Biochemist: The target is a bacterial B12-binding domain-containing protein, possibly just one domain of it, and the binder is a 79-residue minibinder.

Target sequence: MGKKIRVVIAKPGLDGHDVGAKVVALALKDAGMEVIYTGLHRTIEEIVKTALEEDADVIGLSIYSGAHLPLSKKLMDNLKDKGISDKLILVGGNIPSGDISKLKSYGVTEVFPIGSKFEKIAAFIQERVSKNEE

Starting binder: SPYEEEEERLILYDWLYLARMYKKRGGKSEELKELIYEAYQEIATLEGKERVLQTLKEMDPEAYEIVRKAIEEVKRERQ

Structure prediction before any mutation:
Amino acid sequence: MGKKIRVVIAKPGLDGHDVGAKVVALALKDAGMEVIYTGLHRTIEEIVKTALEEDADVIGLSIYSGAHLPLSKKLMDNLKDKGISDKLILVGGNIPSGDISKLKSYGVTEVFPIGSKFEKIAAFIQERVSKNEE
Amino acid sequence: SPYEEEEERLILYDWLYLARMYKKRGGKSEELKELIYEAYQEIATLEGKERVLQTLKEMDPEAYEIVRKAIEEVKRERQ
Repeated sequence: MGKKIRVVIAKPGLDGHDVGAKVVALALKDAGMEVIYTGLHRTIEEIVKTALEEDADVIGLSIYSGAHLPLSKKLMDNLKDKGISDKLILVGGNIPSGDISKLKSYGVTEVFPIGSKFEKIAAFIQERVSKNEE
Repeated sequence: SPYEEEEERLILYDWLYLARMYKKRGGKSEELKELIYEAYQEIATLEGKERVLQTLKEMDPEAYEIVRKAIEEVKRERQ
């Protein structure tokens, strides 16, 4: 008996272009996951609240605005302050390669820049959530 | 501008995926057709729209035809 992986996909900040987040959400749903897309312009606090209320396994931030470093840091700080350590944290969108190590130093689990194959994102989530269910 | 180029590149990759999924669904998914058109609307200028479509055509002619037809269908529906 497998339980479905629950993913929150969010676009924090002022980025008004959400087609990419919707496409990721569709791809993950096609892979058999339950996906909650928060919509545009959610605060980090709202995103964490949604992830807790939905019992999400994964929080994915879709950020194209260039604000990925401060928004990701704020997410990780909020999770740390609440003692939350059991969720996979993914950051995608317009992420320069030179920022990937910085994001991971904040505690982000993995980064998926523009051009990442959606099947690879789905496979990563499936592998890592199954390992954490013990 | 650098922002326009990045947005156009993002839309190109979205269209490649959407076209593949639209084909898998027999060209009948209204949700996918609407997303293809929504991506088209995110490109601010007609010159930008034409540029990204031309790049798509060069990279993947089949995806281009799927995207082009979907856009034309939505335009007709929304006169």

What does the site look like?

Structural biologist: The target's helices offer a hydrophobic patch of V19, V23, L26, A27 and F118, alongside charged K22, D30 and E119. Its loops contribute D15 through D18, Y64, S65, N94, I114 and G115. The binder meets them with its first two helices. All structures and binding outcomes here are computational estimates, not measurements.

Biochemist: In the binder's first helix, E7 only grazes target H17. After E7I, does it bind more or less avidly?

Structural biologist: More avidly, the prediction suggests, so this mutant becomes the reference. Binder I7 and Y3 now both rest against target H17, and binder E42 gains a hydrogen bond to the backbone of target D18. A nonpolar side chain probably suits the histidine ring better than glutamate does.

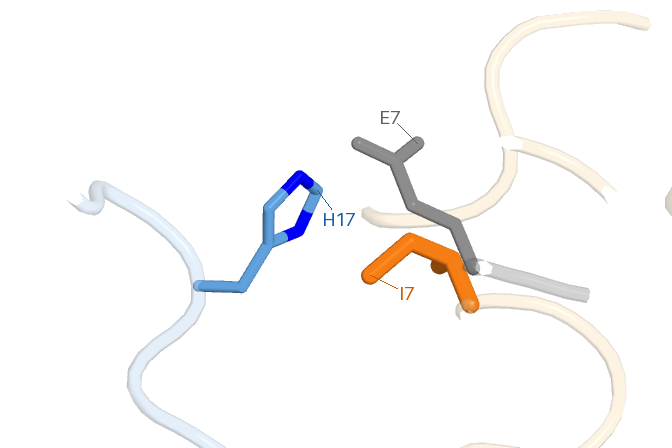
E7I beside target H17, with the old side chain gray, the new one orange and target residues blue. Only one of the repeated predictions is pictured each time, with dashes for its possible hydrogen bonds; only those that persist from model to model count as bonds in the text.

Biochemist: Binder R20 forms a salt bridge with target E119. Does R20E gain or lose affinity?

Structural biologist: Neither, as modelled, and the reference stays. Two negative charges now sit close together, so this pairing apparently matters little.

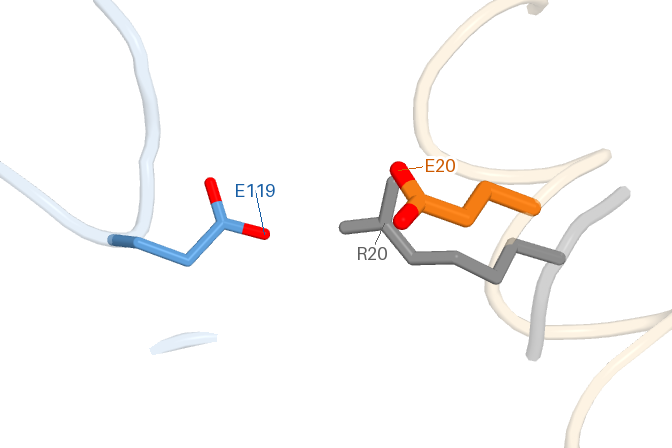
R20E beside target E119.

Biochemist: On the second helix, E42 touches target H17 and V19 and hydrogen-bonds to the backbone of D18 and V19, despite D18's like charge. Is E42Y a downgrade?

Structural biologist: Yes, a predicted downgrade. No reliable pose emerges, but tyrosine presumably cannot reproduce the carboxylate's hold on that backbone.

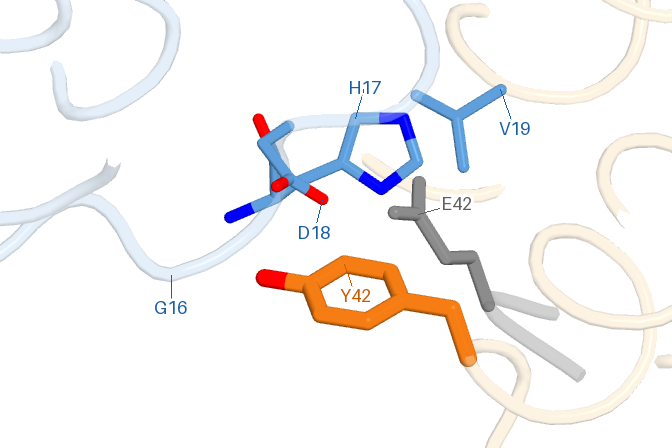
E42Y with target G16, H17, D18 and V19.

Biochemist: Binder Y17 lies against target V23, L26, A27 and F118 and hydrogen-bonds to D30. Does Y17H weaken the interaction?

Structural biologist: Yes, the computed interaction weakens. The new contacts are uncertain, though a smaller, more polar ring probably covers that hydrophobic patch less well.

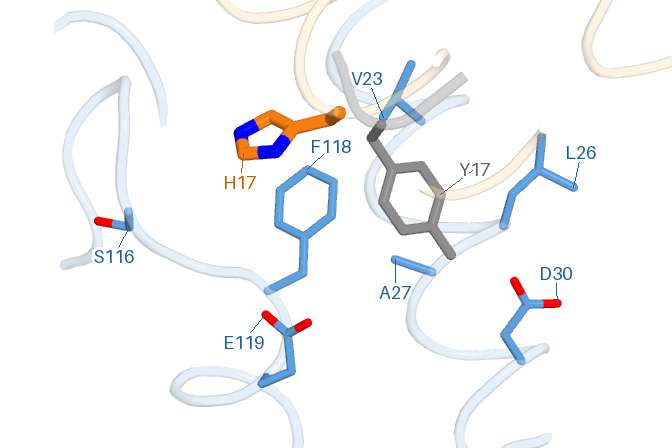
Y17H with target V23, L26, A27, D30 and F118.

Biochemist: What is the expected effect of Y17V, facing the same patch?

Structural biologist: It is expected to diminish binding. This mutant cannot be placed with confidence either. Hydrophobicity alone seems insufficient without tyrosine's reach.

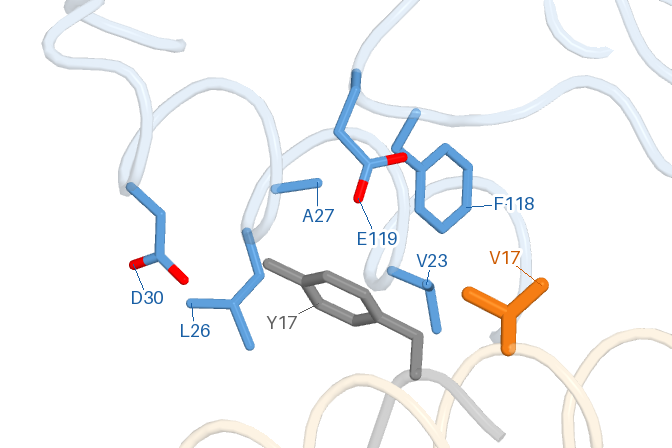
Y17V with target V23, L26, A27, D30 and F118.

Biochemist: L35, on the binder's second helix, leans on target K22. Does L35W lose affinity?

Structural biologist: Yes, predicted affinity falls. The geometry is unresolved, but tryptophan may be too bulky where leucine fits against the lysine.

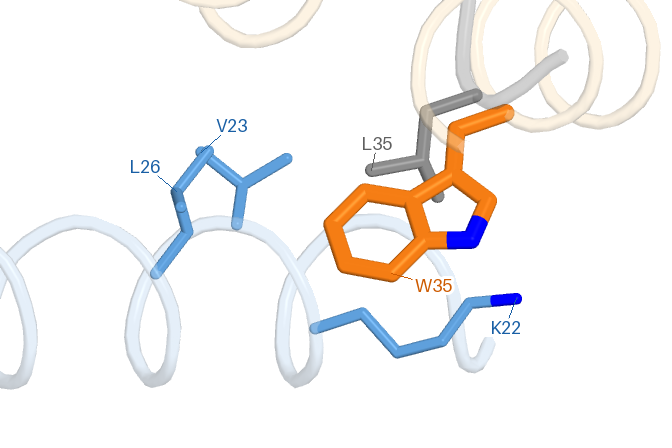
L35W with target K22, V23 and L26.

Biochemist: Binder I7 contacts target H17. Is binding more or less avid after I7Y?

Structural biologist: Apparently neither; modelled binding looks unchanged, so isoleucine stays. Y7 touches and hydrogen-bonds to target H17, while binder Y3 loses its packing there, perhaps an even trade.

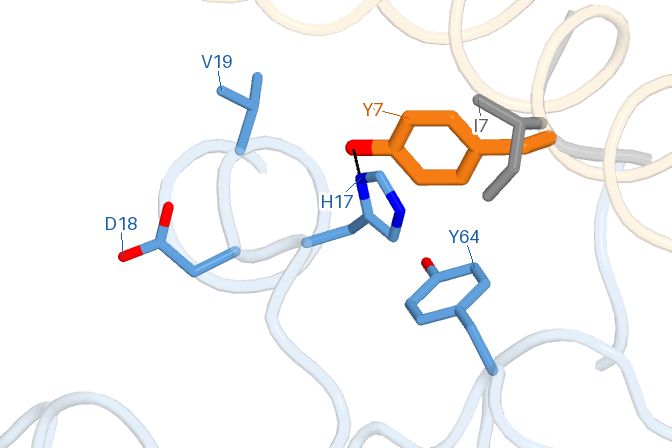
I7Y with target H17, D18, V19 and Y64.

Biochemist: E38, on the second helix, makes a salt bridge with target K22. Does affinity rise or fall with E38T?

Structural biologist: It falls in the prediction, with no dependable pose. Losing the charge pair may contribute, as may threonine's beta-branching, which helices tolerate poorly.

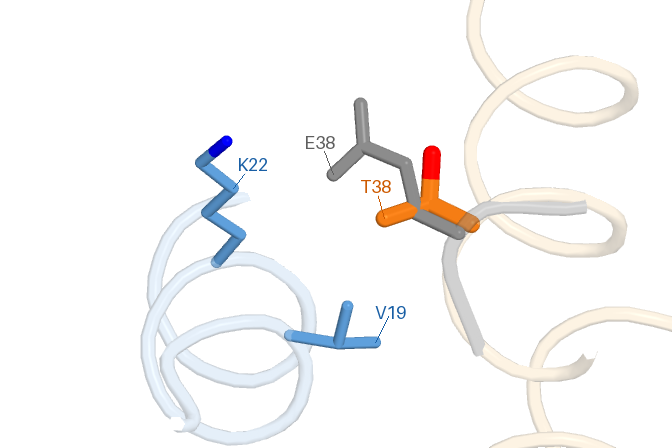
E38T with target V19 and K22.

Biochemist: Binder L18 sits against target V23, and binder E38 pairs with target K22. Should L18V/E38D count as a downgrade?

Structural biologist: Yes, by the computed ranking. Both shorter side chains might fall short of their partners, but the pose is uncertain and neither substitution can be blamed alone.

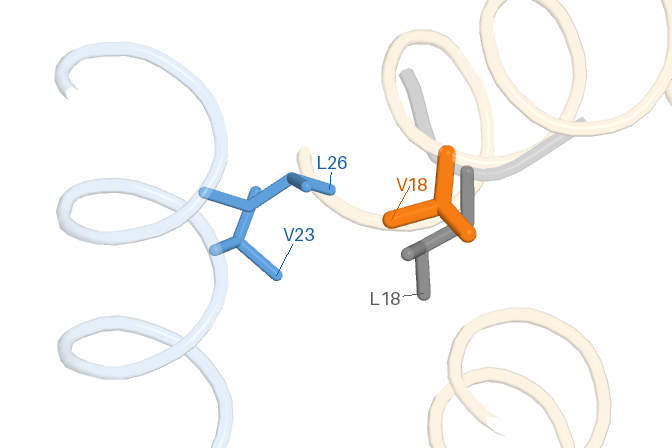
L18V with target V23 and L26.

Biochemist: Near the binder's N-terminus, Y3 touches and hydrogen-bonds to target H17. Does Y3N weaken the interaction?

Structural biologist: No, the predicted interaction is essentially unaffected, and the reference keeps Y3. N3 finds no lasting partner, but binder P2 settles against target Y64, which may compensate.

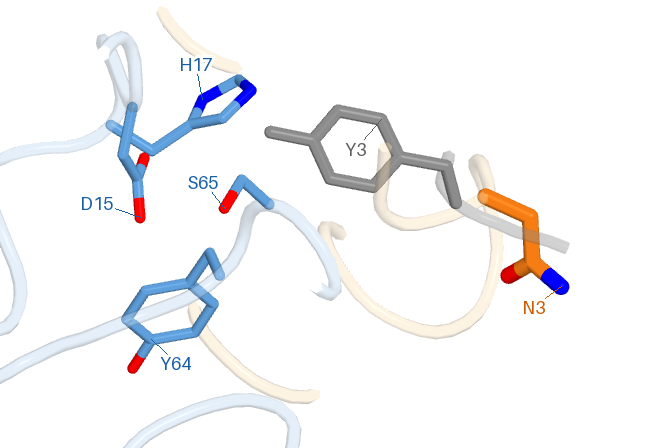
Y3N with target D15, H17, Y64 and S65.

Biochemist: E38K/E42D changes both the partner of target K22 and the glutamate holding the backbone of target D18 and V19. What effect is expected?

Structural biologist: Binding is expected to diminish. With no trustworthy pose, I can only infer that lysine repels target K22, that aspartate is too short to reach the backbone, or both.

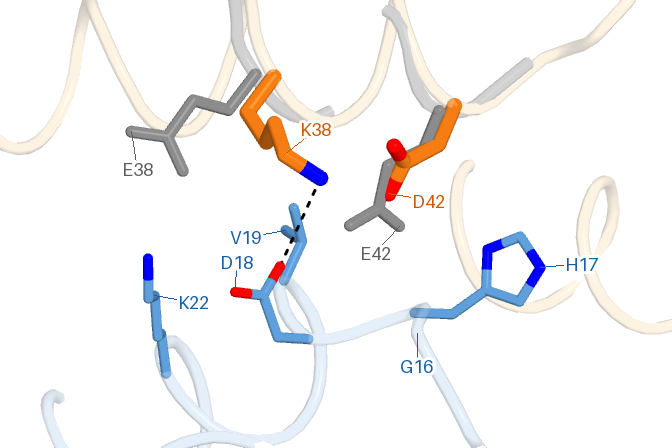
E38K/E42D with target H17, D18, V19 and K22.

Biochemist: E6, on the first helix, rests on target N94. Does E6A lose affinity?

Structural biologist: No, it gains a great deal of predicted affinity and becomes the reference, carrying E7I along. A6 still touches target N94. Binder Y3 adds a hydrogen bond to target D15 and packing against S65, and binder I7 reaches target Y64. A small, helix-favoring residue may let this end settle better against the loops.

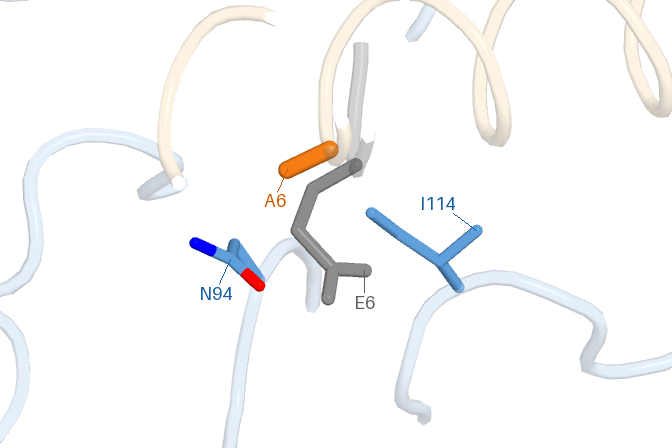
E6A with target N94 and I114.

Biochemist: L32, on the second helix, contacts target L26. Does L32M bind more or less avidly?

Structural biologist: Neither, as computed, so leucine stays. Methionine makes the same contact, and either hydrophobic side chain seems adequate.

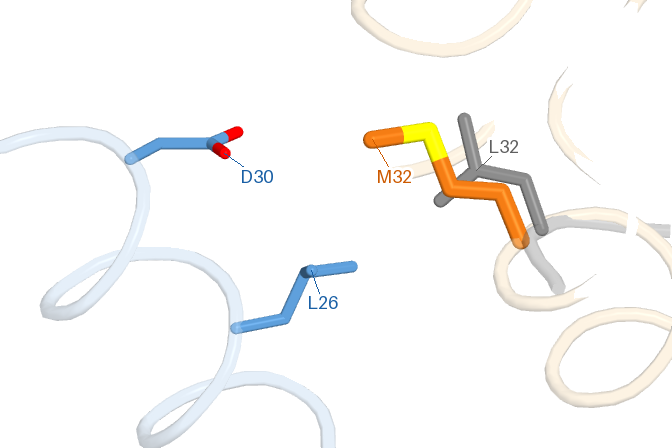
L32M with target L26 and D30.

Biochemist: Binder I7 now touches target H17 and Y64. Does I7W gain or lose affinity?

Structural biologist: It loses heavily in predicted affinity. W7 keeps both partners, but binder Y3 loses its hydrogen bond to target D15 and its packing against H17 and Y64. The indole may crowd this corner. Since Y3 is replaceable in the earlier reference, its lost contacts may not explain the whole drop.

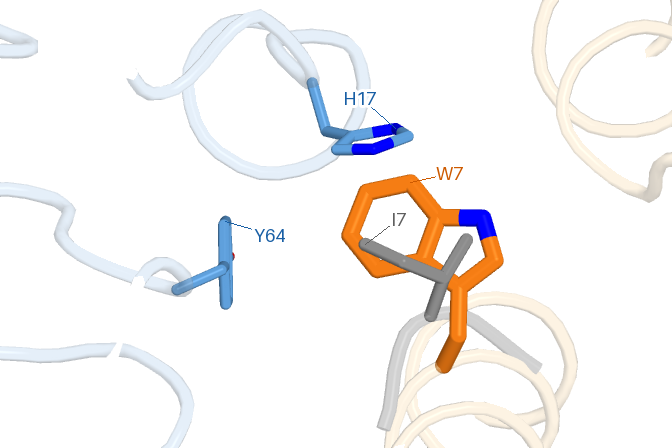
I7W with target H17 and Y64.

Biochemist: Binder Y17 covers target V23, A27 and F118, and binder R25 forms a salt bridge with target D30. Is Y17T/R25P a downgrade?

Structural biologist: Yes, a large predicted downgrade. T17 keeps target V23 and F118 but misses A27, and P25 has no stable partner. Binder M21 picks up target L26 and binder K24 pairs with target D30, while binder Y3 and I7 lose target S65 and Y64, respectively. Reduced coverage and proline's disruption of the helix are both plausible causes, which this mutant cannot separate.

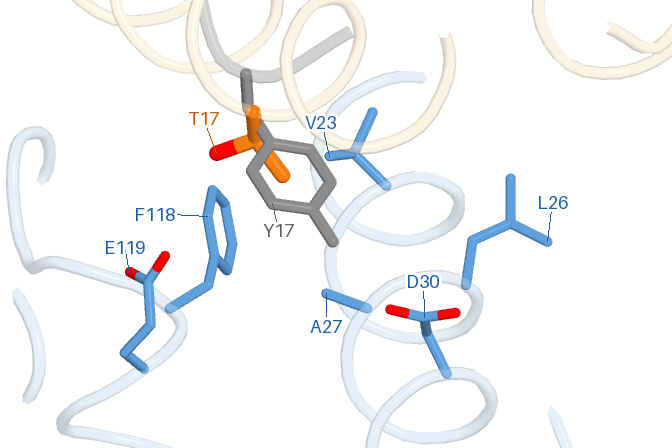
Y17T with target V23, A27, D30 and F118.

Biochemist: Binder L18 lies against target V23. Does L18W weaken the interaction?

Structural biologist: Yes, the modelled interaction weakens sharply. No convincing pose is found; tryptophan probably overfills the space that leucine occupies.

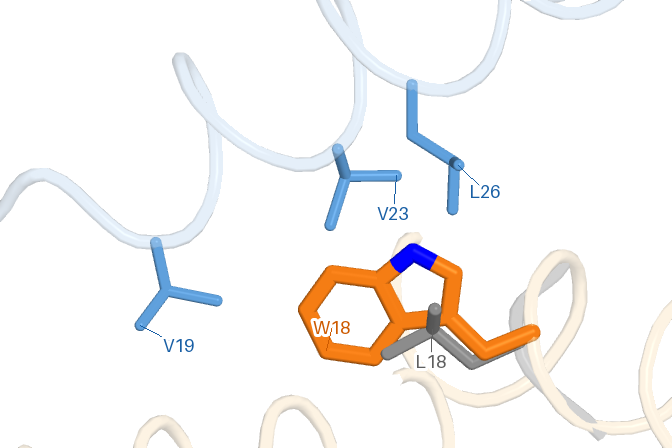
L18W laid onto the earlier design's pose, with target V19, V23 and L26.

Biochemist: On the first helix, L10 touches target G20, Y64 and I114, while binder E38 still pairs with target K22. What is expected of L10E/E38S?

Structural biologist: It is expected to enhance binding, and it becomes the reference. E10 keeps leucine's partners and adds a hydrogen bond to target Y64, while S38 gives up the salt bridge and just brushes target V19. Binder E42 gains a hydrogen bond to target H17 as binder Y3 lets go of that residue. The new hydrogen bonds may outweigh the losses, though neither substitution can take sole credit.

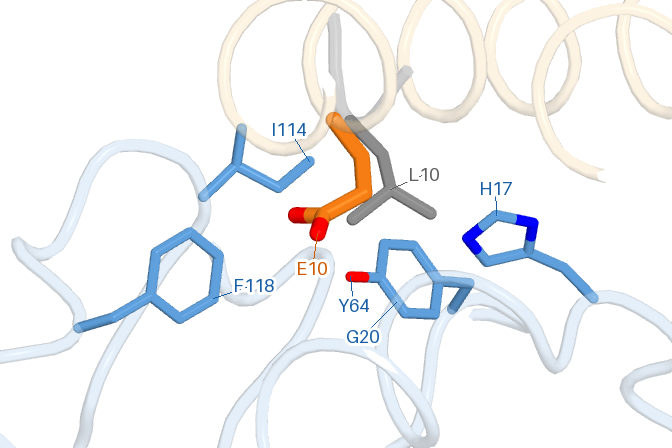
L10E with target H17, G20, Y64 and I114.

Biochemist: Which design ranks best overall?

Structural biologist: E6A/E7I/L10E/E38S, which has a confidently modelled interface and is predicted to bind far better than the start.

Its sequence: SPYEEAIEREILYDWLYLARMYKKRGGKSEELKELIYSAYQEIATLEGKERVLQTLKEMDPEAYEIVRKAIEEVKRERQ

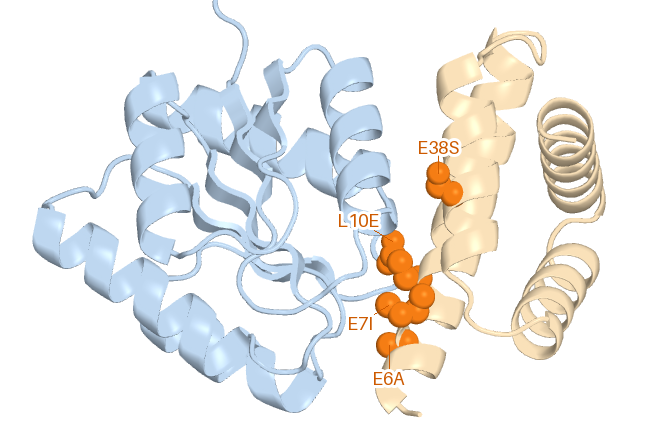
The whole final complex, with the target pale blue, the binder pale orange and the side chains that differ from the start as orange spheres.

Biochemist: So what does this target want from a binder?

Structural biologist: The predictions favor well-fitted hydrophobic coverage of the target's helices: tyrosine at binder position 17, leucines at 18 and 35, and leucine or methionine at 32. Toward the target's loops, they favor a small alanine at binder position 6, isoleucine at 7, where tyrosine ties in an earlier reference, and glutamate at 42 to hold the backbone of target D18 and V19.

Glutamate at binder position 10 and serine at 38 are favored as a pair, although threonine alone at 38 fares worse. Neither the salt bridge to target K22 nor the one to E119 appears indispensable. On the binder, the predictions argue against tryptophan at 7, 18 or 35, smaller residues at 17 and tyrosine at 42, as well as the combinations L18V/E38D, E38K/E42D and Y17T/R25P.